# Reading a nanobody interface on S-adenosylmethionine decarboxylase

The binder covers a patch made of two helices, the loops beside them and the edge of a strand. The patch is mostly greasy, but acidic and other polar groups are scattered through it. It belongs to a bacterial S-adenosylmethionine decarboxylase proenzyme, whose mature form supplies a building block for polyamine synthesis.

Target sequence: MGKALGRHILLELSGCPYALLNDVEYVRKSLLEAAERAQVTIISDSFNMFNPHGVSGMVIIAESHISIHTWPEYGYAAIDVFTCGDSALPERAVEYLVEAFQPEEYTTYVVKRGILREEIPQAACEIDTRRVSCAG

The binder is a nanobody, numbered here sequentially along its chain.

Starting binder: QVQLQESGGGLVQAGGSLRLSCAASGSISNIASMGWYRQAPGKQRELLASILSSGRTYYADSVKDRFTISRDNAKNTVYLQINSLKPEDTAVYYCNSFVKVEELGFEHYWGQGTQVTVSS

This is the structural model for those sequences.
Amino acid sequence: MGKALGRHILLELSGCPYALLNDVEYVRKSLLEAAERAQVTIISDSFNMFNPHGVSGMVIIAESHISIHTWPEYGYAAIDVFTCGDSALPERAVEYLVEAFQPEEYTTYVVKRGILREEIPQAACEIDTRRVSCAG
Amino acid sequence: QVQLQESGGGLVQAGGSLRLSCAASGSISNIASMGWYRQAPGKQRELLASILSSGRTYYADSVKDRFTISRDNAKNTVYLQINSLKPEDTAVYYCNSFVKVEELGFEHYWGQGTQVTVSS
């Protein structure tokens, strides 16, 4: 029986403060910290600031990658955390990134990748949505 | 639930300084970050500064040479020192906390705001 080679967590952040998503150094440092929290091995990183706004970037890890693209004008960021191996803790990266970008709402999709052909996949995606709201 | 009490606003002459305070109470052990926003009339609320539970800080470019966020953990209080104030800084200043409320849930809590008015 085959098993999945990796886990790919897609993270949708909505209602983030514009300023956090439009600061390339803040975004870079946040992804690097997330990688450390996930207990993965950082190899390199690359981040680009767009005109007039937005950041795209990637941290290459031995276990695959963590990447981001931000739309500060919509308060939105698309993030993916892709890891292989049993020692990686990608959920810790996701939690840190939510803390760092302070969204009003976020959704995760967990996708199993590299399901080898000896099996026909039945379900490879889980959906988990968390709503953040103002109290009071 | 977290309650936030701001203080320290008021009327100040251009070039002056104020220190804003935000005391947090309630379920404070799960605060992930605290921050300061402002909203001028007819404008959207904007983040000025934030401090994560780790001590990591963020400053908006418009204020980072003039404003300093700090935290007193013993008092569960966050401060915003605002220096070299300009008439453009006139706004209501809001404290915010971002709080882990369950295993995978987070919430924003807001204070009522404190008025800062900078006269020329």
């Amino acid at each position: 029986m085959g098993k999945a080679l990796g886990r790919h967590i897609l993270l949708e952040l909505s209602g983030c403060p514009y300023a956090l998503l439009n600061d390339v150094e803040y975004v870079r440092k946040s992804l690097l910290e997330a990688a450390e929290r996930a207990q993965v091995t950082i190899i390199s990183d690359s981040f680009n600031m767009f005109n007039p706004h937005g950041v795209s970037g990637m941290v290459i890890i031995a276990e695959s990658h963590i990447s981001i693209h931000t739309w500060p004008e919509y308060g939105y960021a698309a993030i993916d955390v892709f890891t292989c191996g049993d020692s990686a803790l990608p959920e810790r990266a996701v939690e840190y990134l939510v803390e760092a970008f302070q969204p009003e709402e976020y959704t995760t999709y967990v996708v199993k990748r590299g399901i080898l052909r000896e099996e026909i996949p039945q379900a490879a995606c889980e959906i988990d949505t968390r709503r953040v709201s103002c109290a009071g | 639930q977290v309650q936030l009490q701001e203080s320290g606003g008021g009327l100040v002459q251009a070039g002056g300084s104020l220190r804003l305070s935000c005391a947090a109470s309630g379920s404070i052990s799960n605060i992930a970050s605290m921050g300061w926003y402002r909203q001028a009339p007819g404008k959207q609320r904007e983040l000025l500064a934030s401090i994560l539970s780790s001590g990591r800080t963020y400053y908006a470019d418009s204020v980072k040479d003039r404003f300093t966020i700090s935290r007193d953990n013993a008092k569960n209080t966050v401060y915003l020192q605002i220096n070299s104030l300009k008439p453009e800084d006139t706004a209501v200043y809001y404290c915010n906390s971002f709080v882990k409320v369950e295993e995978l849930g987070f919430e924003h809590y807001w204070g009522q705001g404190t008025q800062v008015t900078v006269s020329s």

On the target, the first helix region and its flanking loops offer Pro17, Ala19, Leu20, Asp23, Tyr26, Lys29 and Ser30. The second helix offers Glu95, Tyr96, Val98 and Glu99, followed by Gln102 and Pro103 in a loop and Tyr106 in a strand. The binder's CDR2 faces mainly the first region, with Arg56 and Tyr58 in the lead. Its CDR3 faces the second, through Phe98, Lys100, Leu104, Phe106 and His108.

Structures and outcomes alike come from a structure prediction model, not from the lab. Each step tests changes on the current lead, which is replaced only when the prediction improves.

## 1. L52V

Should L52V go into the affinity-maturation round? No; it is predicted to undermine binding badly, so the current lead stays. Leu52, in CDR2, makes only slight contact with the target's Tyr26, Tyr96, Glu99 and Gln102. With Val52 the model no longer places the binder with confidence. Valine is smaller, and may fill this spot less well.

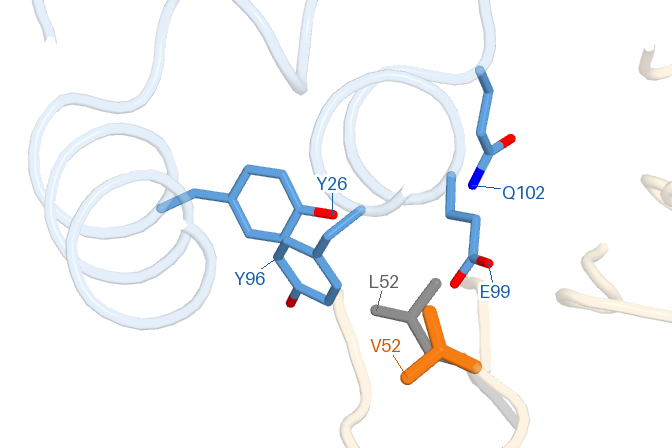
L52V, with the old side chain in gray, the new one in orange and the target's Tyr26, Tyr96, Glu99 and Gln102 in blue. Here and below, any dashes link polar atoms that lie close in one sampled model; the text counts only contacts that most of the models share.

## 2. F98V + F106L + Y109W

Does F98V + F106L + Y109W leave binding intact? No, the model expects a severe loss, and the lead is unchanged. In CDR3, Phe98 covers the target's Val98, Glu99, Gln102 and Pro103, while Phe106 covers Val98, Glu99 and Tyr106. Tyr109 has no steady contact. Two aromatic rings disappear at once, which may strip away greasy contact, but the three changes can't be separated.

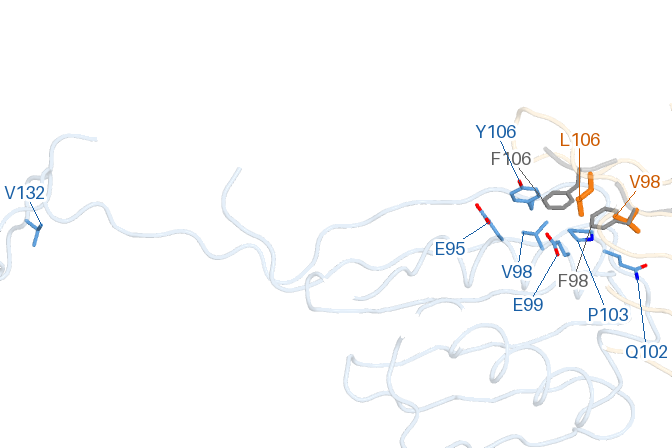
F98V and F106L, with the target's Val98, Glu99, Gln102, Pro103 and Tyr106 among the residues drawn.

## 3. L104Y + F106L

Give me a call on L104Y + F106L: keep, cut, or indifferent? Cut; predicted binding worsens greatly. The lead keeps Leu104, whose backbone hydrogen-bonds to the target's Tyr106, and Phe106, which lies against Val98, Glu99 and Tyr106. Tyrosine is bulkier than leucine and may crowd this part of CDR3, though the pairing leaves the cause open.

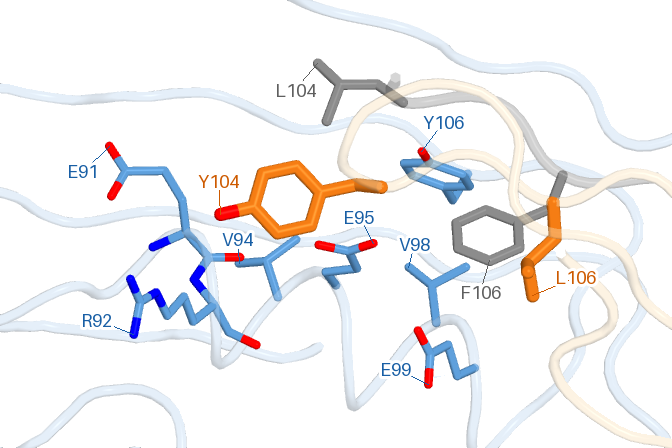
L104Y and F106L laid onto the earlier design's pose, near the target's Glu95, Val98, Glu99 and Tyr106.

## 4. L104F + F106L

Should L104F + F106L go into the affinity-maturation round? No; it is predicted to undermine binding severely, and the lead stands. The same two CDR3 positions change, this time with phenylalanine at 104. Again the model finds no placement it trusts. Phe104 is also larger than leucine, so crowding remains a possible reason, but F106L is present here too.

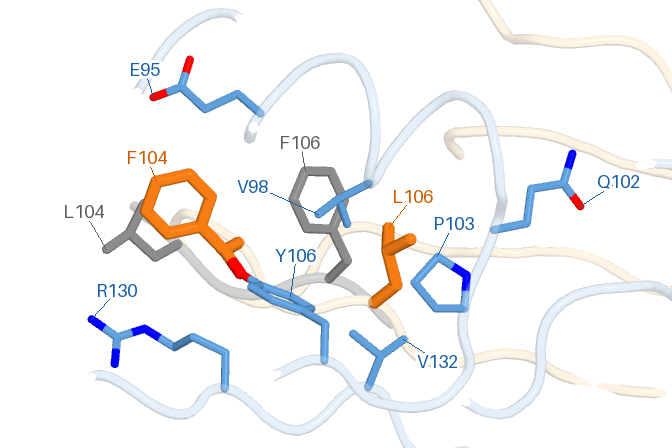
L104F and F106L, with the target's Glu95, Val98, Gln102, Pro103 and Tyr106 among the residues drawn.

## 5. H108N

Does H108N leave binding intact? No, it is predicted to impair binding heavily, so His108 stays in the lead. This CDR3 side chain hydrogen-bonds to the backbone of the target's Gln102 and rests against that residue. Asparagine is polar too, but smaller and without a ring, so it may cover Gln102 less fully. Here a single change accounts for the whole drop.

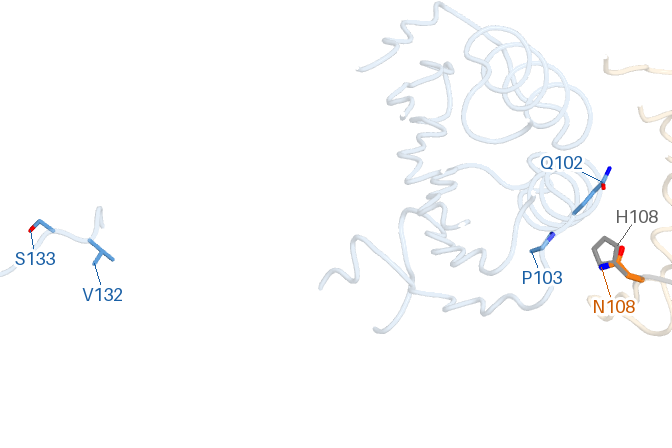
H108N beside the target's Gln102, Pro103, Val132 and Ser133.

## 6. S50K + F98M + G105L

Give me a call on S50K + F98M + G105L: keep, cut, or indifferent? Cut; the computed outcome is far worse, and nothing carries forward. Ser50, in CDR2, hydrogen-bonds to the target's Gln102; Phe98 covers Val98, Glu99, Gln102 and Pro103; Gly105 only grazes Tyr106. Lysine is much larger than serine and methionine has no ring, so either could hurt. The step can't say which does.

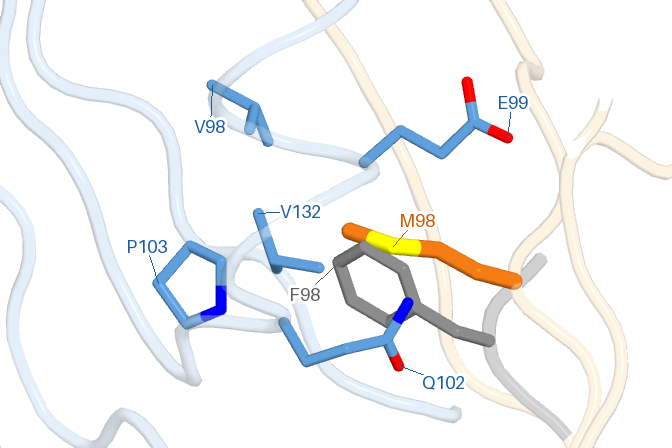
F98M near the target's Val98, Glu99, Gln102, Pro103 and Val132.

## 7. Y58I + F98W

Should Y58I + F98W go into the affinity-maturation round? No; the model predicts a large loss, and the lead is kept. Tyr58, in CDR2, touches the target's Ala19, Leu20, Asp23 and Tyr26 and hydrogen-bonds to the backbone of Ala19. Isoleucine can't make that side-chain bond. At 98, tryptophan is aromatic but bigger than phenylalanine. Either change might be to blame.

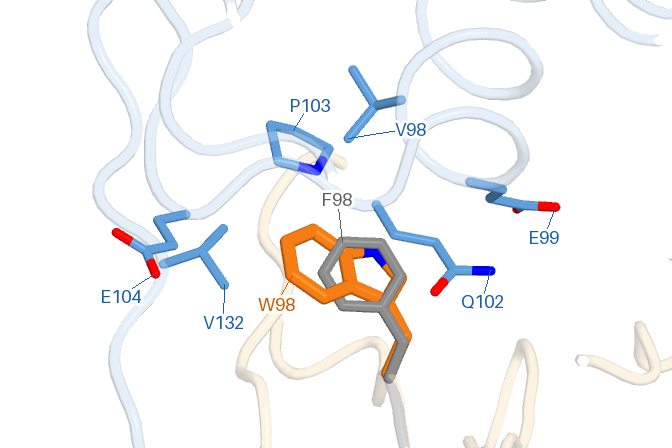
F98W laid onto the earlier design's pose, with the target's Val98, Glu99, Gln102 and Pro103 among the residues drawn.

## 8. Y109D

Does Y109D leave binding intact? No, binding is predicted to be worse, though less drastically than a collapse, and the lead keeps Tyr109. This CDR3 residue has no steady contact with the target, and neither does Asp109. The contacts therefore don't explain the drop.

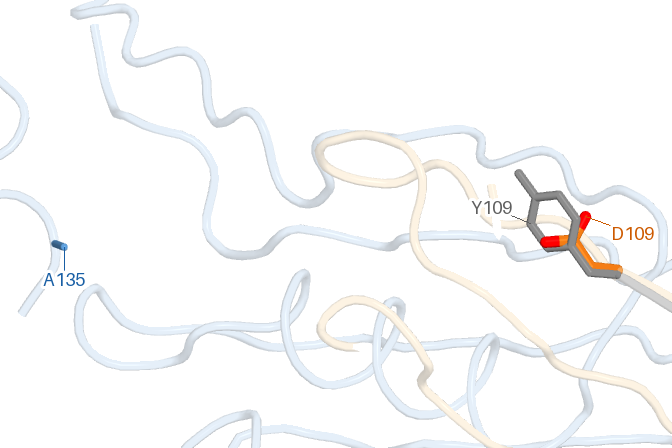
Y109D, with the target's Ala135 drawn.

## 9. F98L

Give me a call on F98L: keep, cut, or indifferent? Cut; predicted binding falls sharply, so Phe98 remains. This change stands alone, and so isolates the position. Phe98 spans the target's Val98, Glu99, Gln102 and Pro103. Leucine is greasy but smaller and not aromatic, which suggests that grease alone is not enough here.

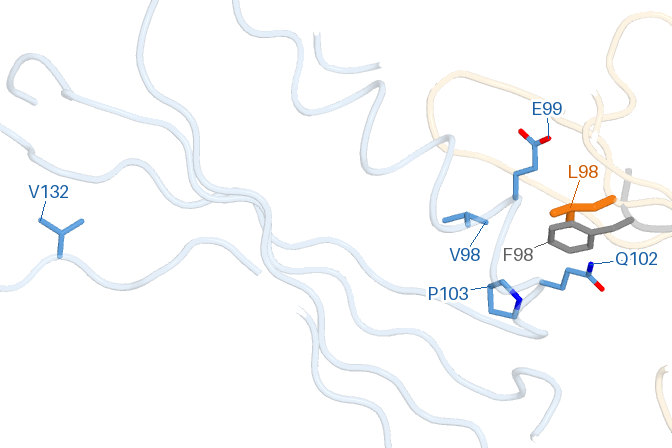
F98L near the target's Val98, Glu99, Gln102, Pro103 and Val132.

## 10. Y58W + G105P

Should Y58W + G105P go into the affinity-maturation round? Yes; it is predicted to boost binding strongly, and both changes enter the current lead. Trp58 still covers the target's Ala19, Leu20 and Tyr26, and now hydrogen-bonds to Asp23. Pro105 rests against Tyr106, where glycine barely reached; its extra bulk may help. Phe106 gains a backbone hydrogen bond to Tyr106, while Leu104 loses its own and Lys100 loses its salt bridge with Glu95. The two changes share the credit.

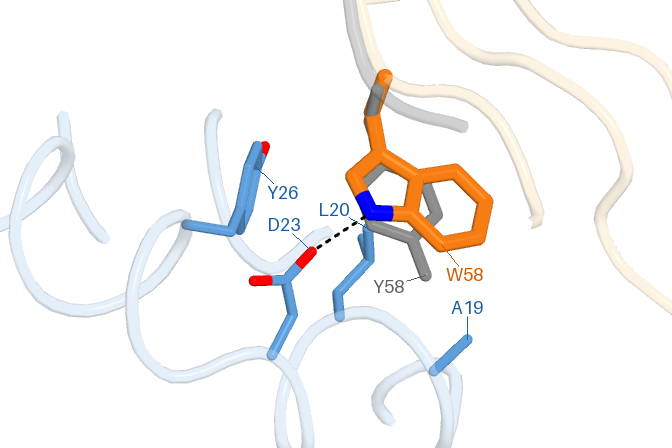
Y58W near the target's Ala19, Leu20, Asp23 and Tyr26.

## 11. S50T + S54T + H108Y

Does S50T + S54T + H108Y leave binding intact? No, the model expects severe damage, and the lead is untouched. Ser50 hydrogen-bonds to the target's Gln102, and Ser54 has a passing contact with Arg37. His108 hydrogen-bonds to the backbone of Gln102 and also touches Glu104. Tyrosine is larger than histidine and may fit poorly there, but the two threonines cloud the reading.

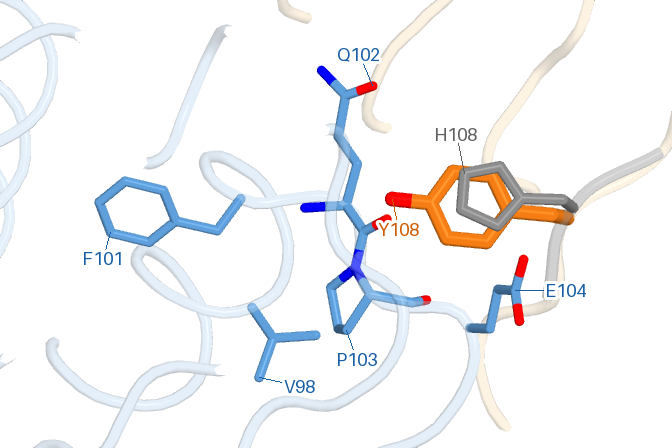
H108Y laid onto the earlier design's pose, near the target's Val98, Phe101, Gln102, Pro103 and Glu104.

## 12. R56M

Give me a call on R56M: keep, cut, or indifferent? Keep; predicted binding improves, and Met56 joins the lead. Arg56, in CDR2, hydrogen-bonds to the target's Ser30, Tyr96 and the backbone of Tyr26. Met56 gives up all of these but still covers Tyr26 and Lys29. Nearby, Ser53 gains hydrogen bonds to Glu99. One likely reason is charge: methionine no longer sets a positive group beside Lys29.

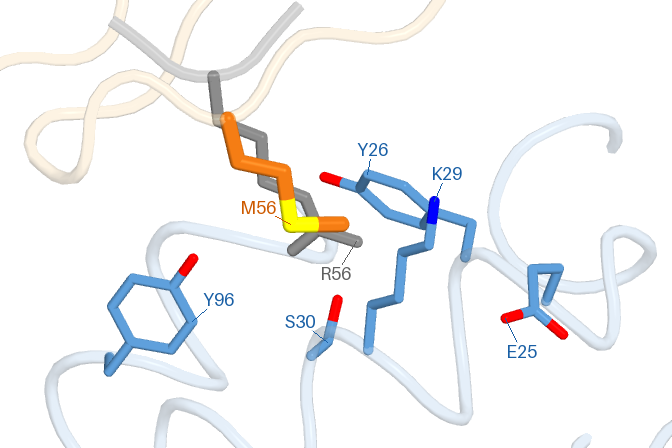
R56M near the target's Glu25, Tyr26, Lys29, Ser30 and Tyr96.

## 13. W58M

Should W58M go into the affinity-maturation round? No; it is predicted to weaken binding, so Trp58 stays. Met58 still touches the target's Ala19, Leu20, Asp23 and Tyr26, but the hydrogen bond to Asp23 is gone, as is Ser54's contact with Glu33. So much of the contact survives that the cause is unclear.

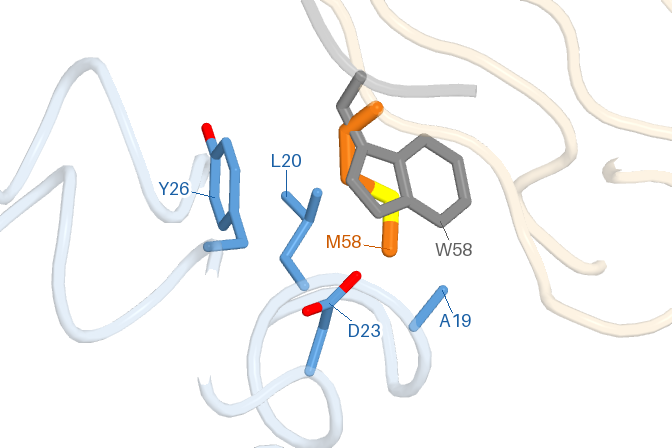
W58M near the target's Ala19, Leu20, Asp23 and Tyr26.

## 14. S50T + W58Y + F106L

Does S50T + W58Y + F106L leave binding intact? Yes, and it is predicted to improve it; all three changes enter the lead. Thr50 hydrogen-bonds to the target's Gln102, which Ser50 was only grazing. Tyr58 keeps Leu20 and Tyr26 but loses Ala19 and Asp23. Leu106 keeps Glu95, Val98 and its backbone bond to Tyr106. Tyr37 and Asn96 also gain hydrogen bonds to Gln102, so better polar matching there may help, though no single change earns the credit.

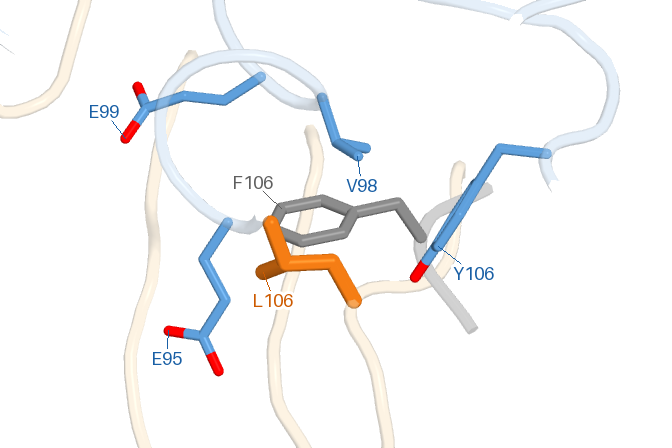
F106L near the target's Glu95, Val98, Glu99 and Tyr106.

## 15. T50P + Y58E

Give me a call on T50P + Y58E: keep, cut, or indifferent? Indifferent; predicted binding is flat, and the lead keeps Thr50 and Tyr58. Pro50 touches the target's Gln102 but loses the hydrogen bond. Glu58 still covers Leu20 and Tyr26, yet puts a negative charge near Asp23. Ser33 gains a hydrogen bond to Gln102, which may offset these losses.

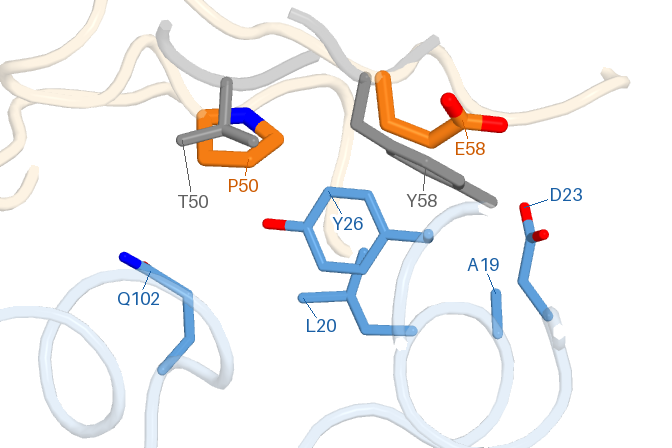
T50P and Y58E near the target's Ala19, Leu20, Asp23, Tyr26 and Gln102.

## 16. Y58Q + L106T

Should Y58Q + L106T go into the affinity-maturation round? No; it is predicted to undermine binding severely, and the lead holds. Gln58 keeps the target's Leu20 and Tyr26 and adds a hydrogen bond to Asp23. Thr106 swaps Glu95 and Val98 for Tyr106 and hydrogen bonds to Pro103 and Glu104, and the whole binder shifts. Threonine is smaller and more polar than leucine, so it may suit Val98 less, but the changes came together.

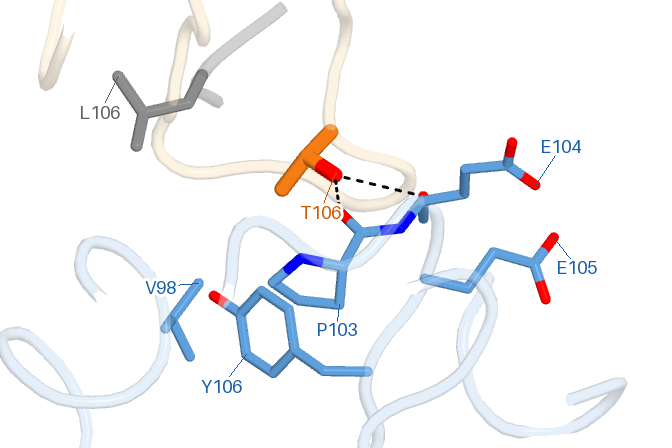
L106T, with the old binder laid onto the new pose, near the target's Val98, Pro103, Glu104, Glu105 and Tyr106.

## The design that leads at the end

The overall best is the lead from step 14. It differs from the start by S50T, R56M, G105P and F106L, and position 58 is tyrosine once more. It is predicted to bind far better than the starting design.

Final binder: QVQLQESGGGLVQAGGSLRLSCAASGSISNIASMGWYRQAPGKQRELLATILSSGMTYYADSVKDRFTISRDNAKNTVYLQINSLKPEDTAVYYCNSFVKVEELPLEHYWGQGTQVTVSS

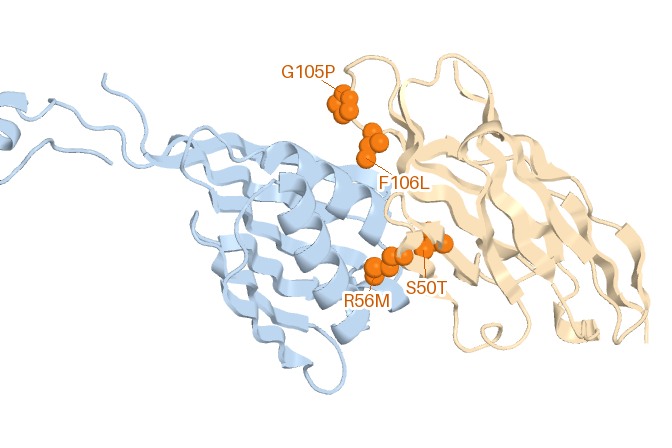
The whole final complex, with the target in pale blue, the binder in pale orange and the side chains that differ from the start as orange spheres.

## What this target wants from a binder

The predictions favor a phenylalanine at 98, set against the target's Val98, Glu99, Gln102 and Pro103. Leucine fails there alone; valine, methionine and tryptophan fail in company. They also favor leucine over valine at 52.

At 106 a greasy side chain facing Val98 looks best. Both phenylalanine and leucine appear in leads, while threonine fails alongside another change. At 56, uncharged methionine beats arginine next to Lys29.

Around Gln102, small polar groups serve well. Threonine at 50 belongs to the best design, although proline there is neutral in combination. Ser33 and Ser53 reach Glu99, and Lys100 pairs with Glu95; none of these three was varied.

Position 58 is more forgiving. Tyrosine and tryptophan both appear in leads, methionine falls short of tryptophan, and a hydrogen bond to Asp23 does not guarantee a gain.

What to avoid: asparagine at 108, aspartate at 109 (for reasons the contacts don't show) and, more tentatively, large aromatics at 104.